Student: The target is a GyrI-like small molecule binding domain-containing protein from Cytophagia: MLTIAKLDLAKAYPEYYKATQKPQLVNFEPYHYLTCQGQCAPENAYFLGVIEAMYPLAYGIKFLCKTQELDFVVPKMEAFWWVEGDLPYDETPREEWHWKILLRMPDFVCKSEFEQVVAKLKFEGKWNSQFDIVFEEIHEGLSAQILHIGSYEEEEASLNTLHQFIQREGFEIAGKHHEIYLNDPRKTETGKLKTILRYAVK

The starting design is an 85-residue minibinder: LEEAKRKGYELLKSRLEEKADEKNHSEEVRDRGYRVLRSVKIFLDEFTSLEDMFDYFFNLIDFFGLGDAFREDFGDDFMEEFLSL

Predicted structure:
């Protein structure tokens, strides 16, 4: 564990952040996250507001940990997506979609660091209390995943491959649709977006 | 570091405004760009390095869907200038 050097989760946990276009099973340990959930179309200004609120918190935690010689790279955003009821997501209006935005935190980040930074931001008037951002542990366990290369609108083929893999291997989906956005903002070409598509299975 | 951060903010702002004008970006793109700059400004005193400040800016540019609009405008030459402040 790199407790003095700057920890980059993407380098330290390749099993979490690497996938191929061939679907695979991976077993994940419990991890800690900053999360905020809501229900609206992702085009809604509320969704952007969540991101505006989460990043100062994530970087505040990074800077607090840096004073403790435990610096880290703030990782890429992730999201869970789901719908209520019996209709499939593509027949559900986008404004009814549920989501949870996640920013994974290194194992050395504890609830006390989260609480200290929230309190500091509130005291300084830099906190938007409209958003219920929490620090939580999430344990997906055994999961199936695939790398999607392309636009989000093109995900159907990748999802079909993943669903067929899950069924063929004798598993059932046991969790929400999980996306990990792997793009390098300085090097990502149009049409070459990389996203891990993941489901917990049982 | 404090003076460098203030100069860095002004450099980010002027570059984003200049490129938005050159490319005639829409009001939506411009508005989202200003939201990123506002977030950087509000958090300015918290940054402990210019590198972290630039990284913060770029993450928000990416998440606000502004990568296609601005990514090339903040490339290696600009980053070198920014980090040398």
């Amino acid at each position: 564990m790199l407790t003095i050097a700057k920890l980059d989760l993407a380098k330290a946990y390749p099993e979490y952040y690497k996938a191929t276009q061939k679907p695979q099973l991976v077993n994940f340990e419990p991890y800690h996250y900053l999360t905020c959930q809501g229900q609206c179309a992702p085009e809604n200004a509320y969704f952007l507001g969540v991101i505006e609120a989460m990043y100062p918190l994530a970087y505040g935690i990074k800077f607090l940990c840096k004073t403790q010689e435990l610096d880290f790279v703030v990782p890429k955003m992730e999201a869970f997506w789901w719908v209520e009821g019996d209709l499939p997501y593509d027949e559900t209006p986008r404004e009814e979609w549920h989501w949870k935005i996640l920013l994974r935190m290194p194992d050395f980040v504890c609830k006390s660091e989260f609480e200290q930074v929230v309190a500091k931001l509130k005291f300084e008037g830099k906190w938007n209390s409209q958003f219920d951002i929490v620090f939580e542990e999430i344990h997906e366990g055994l999961s199936a995943q695939i790398l999607h290369i392309g636009s989000y609108e093109e995900e159907e083929a990748s999802l079909n491959t993943l669903h067929q893999f899950i069924q063929r291997e004798g598993f059932e989906i046991a969790g929400k649709h999980h996306e990990i956005y792997l793009n390098d903002p300085r090097k990502t070409e149009t049409g070459k977006l990389k996203t891990i598509l993941r489901y917990a299975v049982k | 570091l404090e003076e460098a951060k203030r100069k860095g903010y002004e450099l980010l702002k002027s570059r984003l405004e200049e490129k938005a004008d050159e490319k005639n970006h829409s009001e939506e793109v411009r508005d989202r760009g200003y939201r990123v700059l506002r977030s950087v400004k509000i958090f300015l005193d918290e940054f402990t390095s210019l590198e972290d400040m630039f990284d913060y800016f770029f993450n928000l540019i990416d998440f606000f869907g502004l990568g296609d609009a601005f990514r090339e405008d903040f490339g290696d030459d600009f980053m070198e200038e920014f980090l040398s402040l």

How does it sit?

Tutor: All structures and outcomes here are computed predictions, not measurements. The binder's second and third helices cover a helical patch including target L48, Y55, P56, Y59 and F63. Acidic binder residues pair with nearby lysines, and the third helix also meets the target loop carrying P185 and R186. This is our first baseline.

Student: What does F43->M + D45->P do?

Tutor: In the second helix, binder F43 lies against target P56, Y59 and F63, while D45 forms a salt bridge with target K126. The design ranks better and becomes the baseline. M43 keeps only target P56, and P45 has no steady partner. These contacts don't explain the gain, and neither mutation can be credited alone.

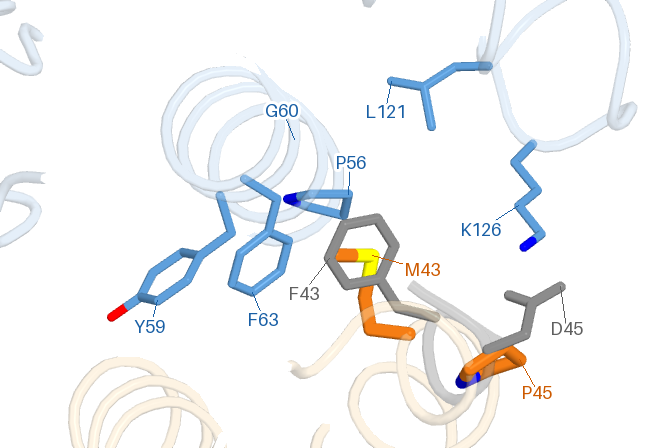
F43->M + D45->P near target P56, Y59, F63 and K126, with old side chains gray, new ones orange and target residues blue. Dashes in these pictures mark polar contacts in a single prediction; some don't hold up in repeat predictions, and the text doesn't count them.

Student: And F63->S, in the binder's third helix?

Tutor: That phenylalanine touches target I51 and M77. The serine version is expected to be a stronger binder and is carried forward. It still meets target I51 and hydrogen-bonds to target Y55, suggesting that a small polar group suits this spot.

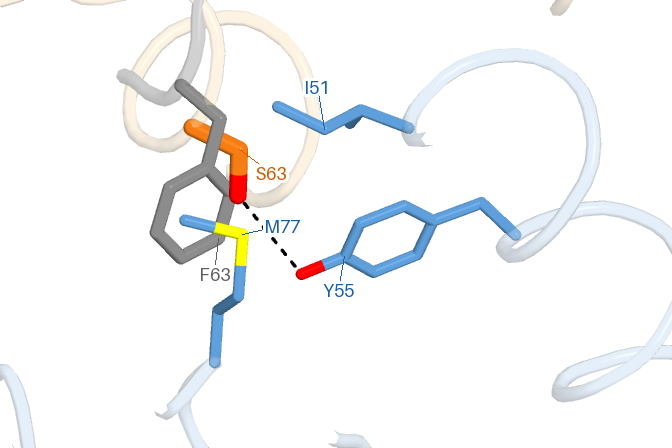
F63->S beside target I51, Y55 and M77.

Student: What about S39->F + Y56->L?

Tutor: Binder S39 grazes target P56, and Y56 rests against target Y55 and Y59. This ranks far worse, so the baseline stays. L56 keeps both partners and F39 meets target Y55 and P56, but binder I42 loses target K126. The added ring may displace the second helix, though neither mutation is isolated.

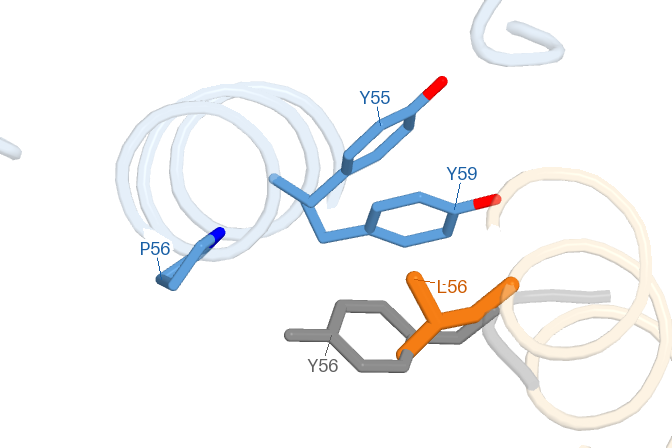
Y56->L beside target Y55, P56 and Y59.

Student: How does R71->W fare?

Tutor: From a binder loop, R71 hydrogen-bonds to the backbone of target P185 and T188 and touches R186. The ranking hardly moves, and the mutation is not kept. Tryptophan lies on target P185, and binder D62 gains a salt bridge with target K76, perhaps offsetting the lost bonds.

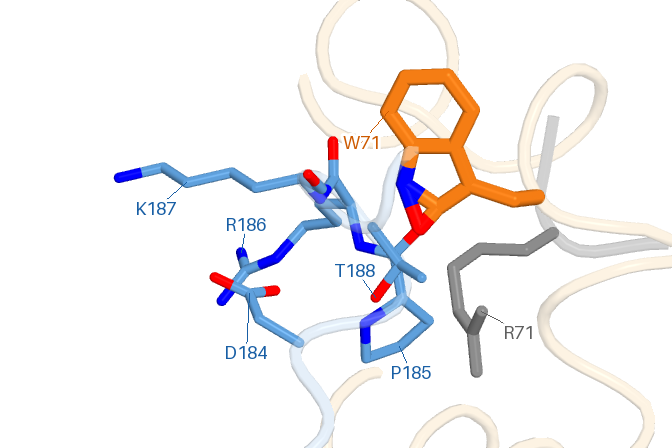
R71->W by target P185, R186 and T188.

Student: And M79->V?

Tutor: M79, in the binder's fifth helix, leans on target R186. The design ranks about the same, so methionine stays. Valine only skims that arginine, suggesting the contact matters little.

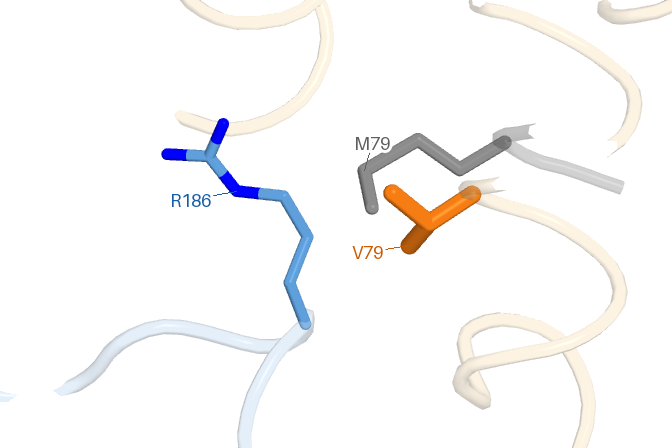
M79->V near target R186.

Student: What happens with I42->T + D62->N?

Tutor: Binder I42 touches target K126 and makes a backbone hydrogen bond to it, while D62 just brushes target N183. This design is expected to be a far weaker binder and is dropped. It cannot be placed reliably on the target, so contacts can't tell us why.

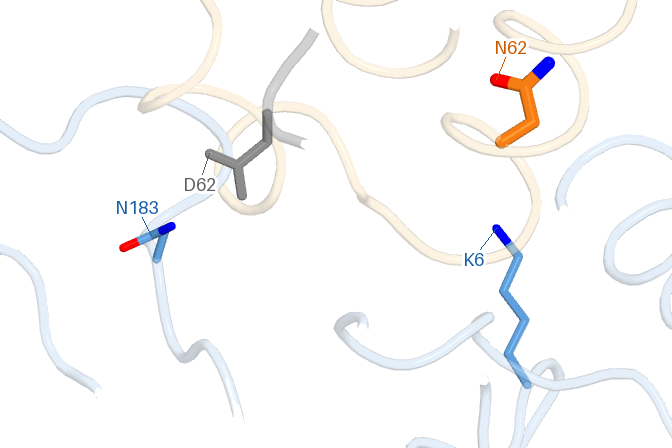
D62->N laid onto the baseline's pose, near target K6 and N183.

Student: What about Y56->V + R71->Y?

Tutor: Binder Y56 contacts target Y55 and Y59, and R71 holds the loop around target P185. The pair ranks level with the baseline, which stays. V56 retains target Y59 and Y71 rests on target P185. Binder I42 and M43 gain nonpolar contacts that may compensate.

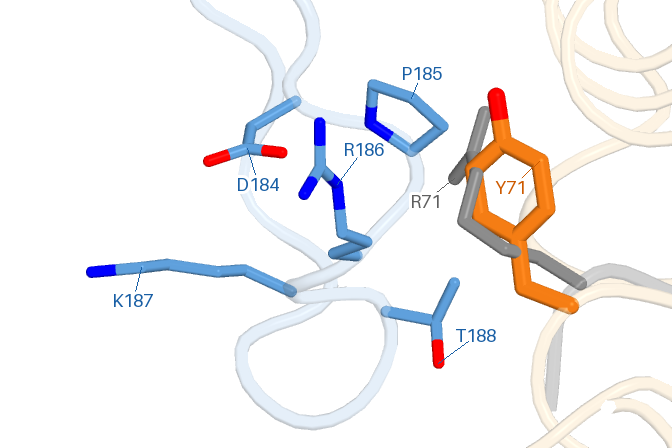
R71->Y by target P185, R186 and T188.

Student: And D55->V + Y56->V?

Tutor: Binder D55 only grazes target Y59, which binder Y56 touches along with target Y55. Predicted binding is essentially unchanged, and neither mutation is kept. V55 finds no lasting partner and V56 keeps target Y59, so the aspartate seems dispensable here.

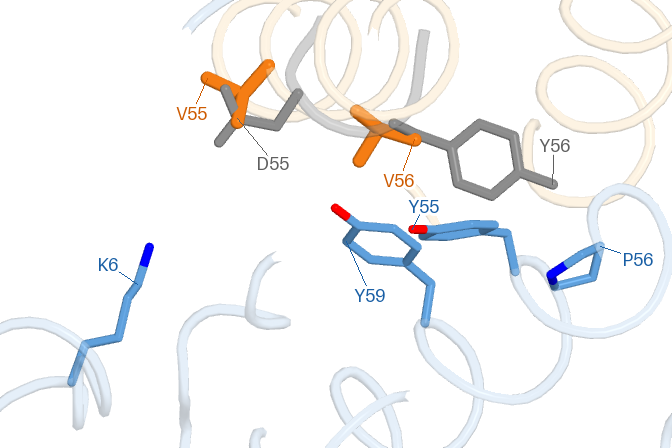
D55->V + Y56->V near target K6, Y55, P56 and Y59.

Student: What does I42->E do?

Tutor: It replaces the isoleucine lying against target K126. The design ranks about the same, leaving the baseline in place. Despite its opposite charge, glutamate scarcely reaches that lysine, so close contact here appears optional.

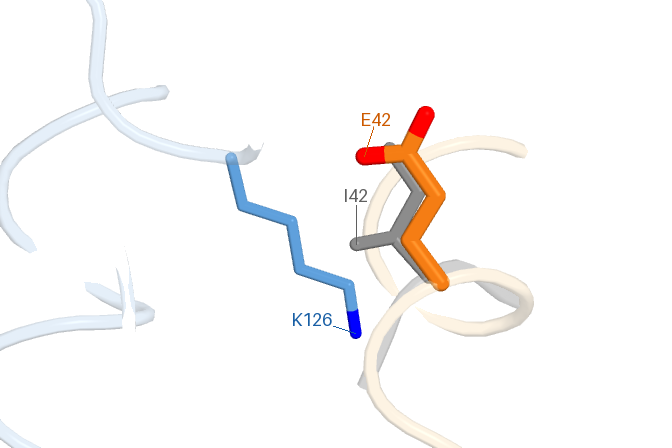
I42->E beside target K126.

Student: And Y56->V alone?

Tutor: This removes the ring touching target Y55 and Y59. The ranking holds steady, and tyrosine stays. Valine keeps target Y59, while binder I42 and M43 pick up target P56 and Y59, respectively. This tolerance points toward S39->F in the earlier setback, though leucine need not behave like valine.

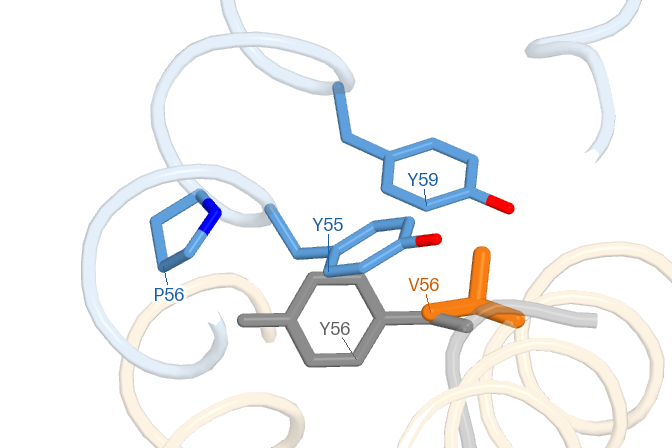
Y56->V beside target Y55, P56 and Y59.

Student: How about E46->Q?

Tutor: Binder E46 touches target F63 and pairs with K120 and K126, close to the target's negative E124. The design ranks much as before and is not adopted. Glutamine keeps target F63 and hydrogen-bonds to K120. Lost attraction and relieved repulsion may roughly cancel.

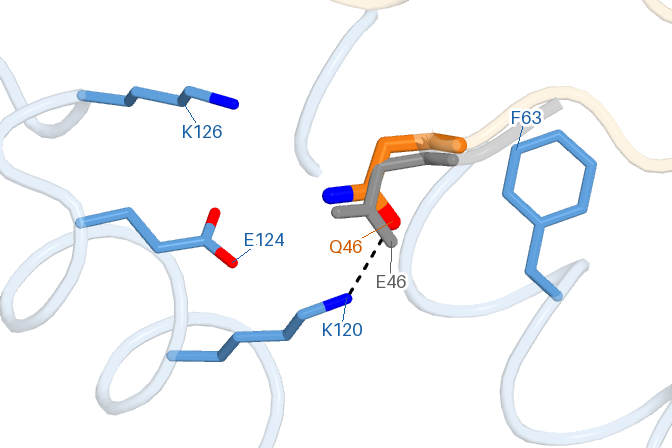
E46->Q among target F63, K120, E124 and K126.

Student: What about R35->Y + D52->R?

Tutor: Binder R35 touches target L48 and pairs with target E52. Binder D52 forms salt bridges with target K6, K62 and K66. The result is expected to be a weaker binder and is set aside. Y35 keeps both neighbors without the salt bridge, and R52 puts positive charge against target K66. Poorer charge matching is the likely cause, at either site or both.

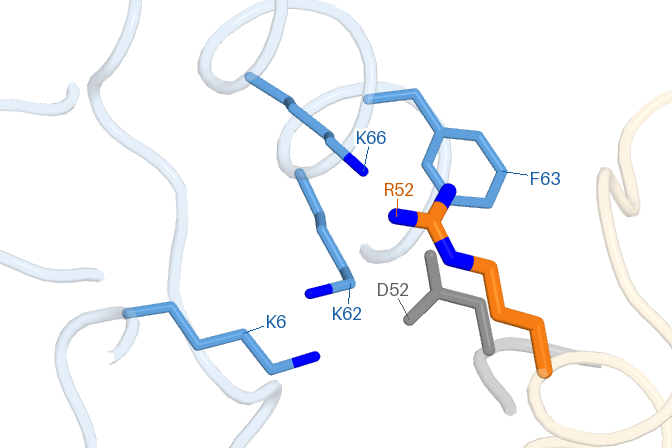
D52->R near target K6, K62, F63 and K66.

Student: And E46->D + F58->M?

Tutor: Binder E46 pairs with target K120 and K126, and F58, in the third helix, rests on target P185. This ranks better and becomes the baseline. D46 keeps the same partners, M58 reaches target R186 as well as P185, and binder D62 pairs with target K76. Flexible methionine may fit the loop better, but either mutation could be responsible.

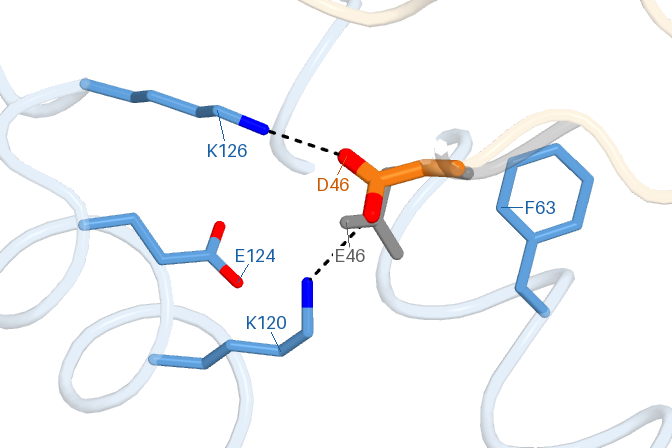
E46->D among target F63, K120, E124 and K126.

Student: What does Y56->W + S63->M do?

Tutor: Binder Y56 meets target Y55 and Y59, while S63 hydrogen-bonds to target Y55 and touches M77. The design ranks far worse and is discarded. No dependable arrangement is predicted. Two larger side chains might crowd target Y55, but there are no contacts to confirm it.

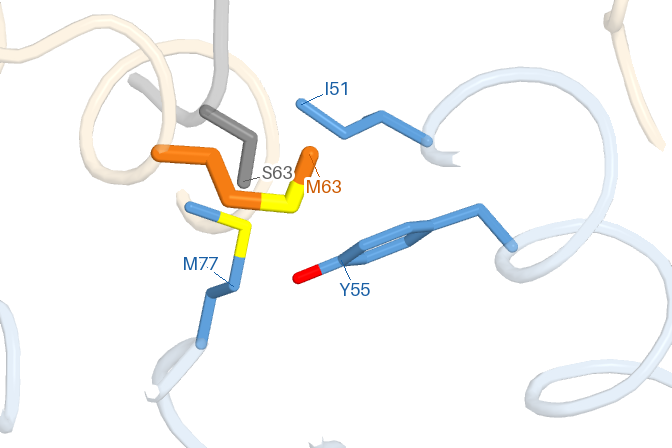
S63->M near target I51, Y55 and M77.

Student: How about M43->Q + M79->Q?

Tutor: Binder M43 sits on target P56, and M79 now only brushes target R186. A weaker binder is expected, so both methionines stay. Q43 still meets target P56 and Q79 hydrogen-bonds to target R186, but binder R38 loses its salt bridge with target E52. Since position 79 tolerates valine, polarity at 43 is a plausible but unproven cause.

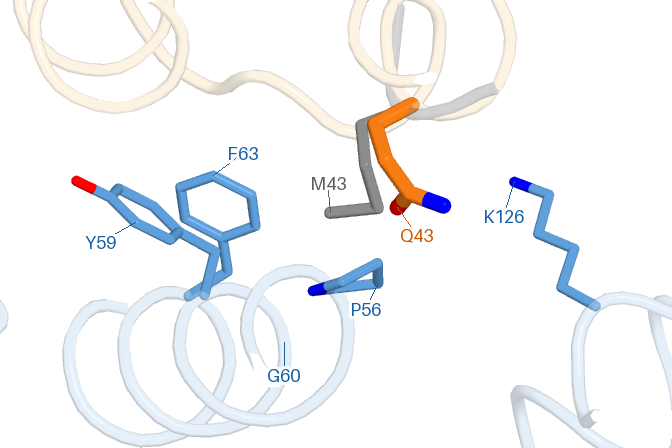
M43->Q near target P56, Y59 and F63.

Student: And S63->E?

Tutor: The serine sits against target Y55 and M77, hydrogen-bonding to the tyrosine. Glutamate ranks worse and is not kept. It retains those contacts and adds a bond to the backbone of target M77, so the cost may come from fitting a larger, charged group into a partly nonpolar site.

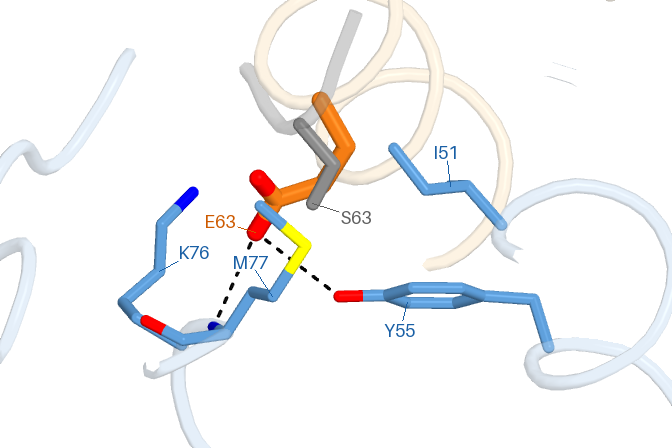
S63->E beside target I51, Y55, K76 and M77.

Student: Which design ranks best overall?

Tutor: The one carrying F43->M + D45->P + E46->D + F58->M + F63->S. It ranks far better than the start, with a confidently predicted interface: LEEAKRKGYELLKSRLEEKADEKNHSEEVRDRGYRVLRSVKIMLPDFTSLEDMFDYFMNLIDSFGLGDAFREDFGDDFMEEFLSL

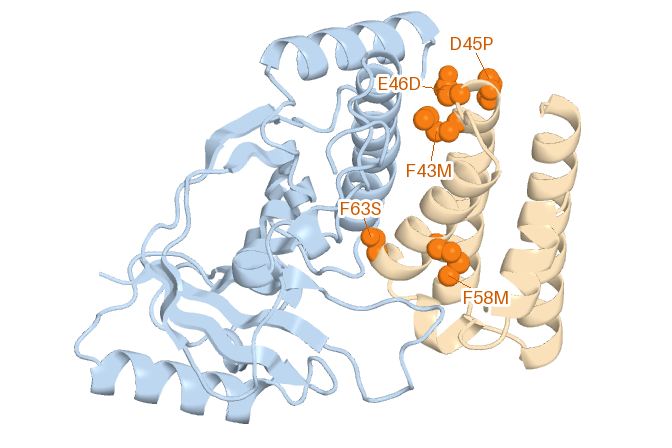
The final complex, with the target pale blue, the binder pale orange and side chains that differ from the start as orange spheres.

Student: So what does this target want from a binder?

Tutor: The predictions favor a largely nonpolar center edged with matching charges. Binder M43, F47, Y56, L60 and F64 cover the target's helical patch, with valine also tolerated at 56. Binder position 63 does best with small, polar serine, the only gain traced to a single mutation. M58 lies along target P185 and R186.

Around that center, the favored design keeps acidic residues at binder 46, 52 and 62 facing target lysines, and arginines at 35 and 38 facing target E52. Binder positions 42, 46, 71 and 79 each tolerate the single substitution tried.

Avoid phenylalanine or glutamate at binder 63. Paired mutations also argue, less surely, against bulk at 39, enlarging 56 and 63 together, glutamine at both 43 and 79, combining I42->T with D62->N, and breaking the charge matches at 35 and 52.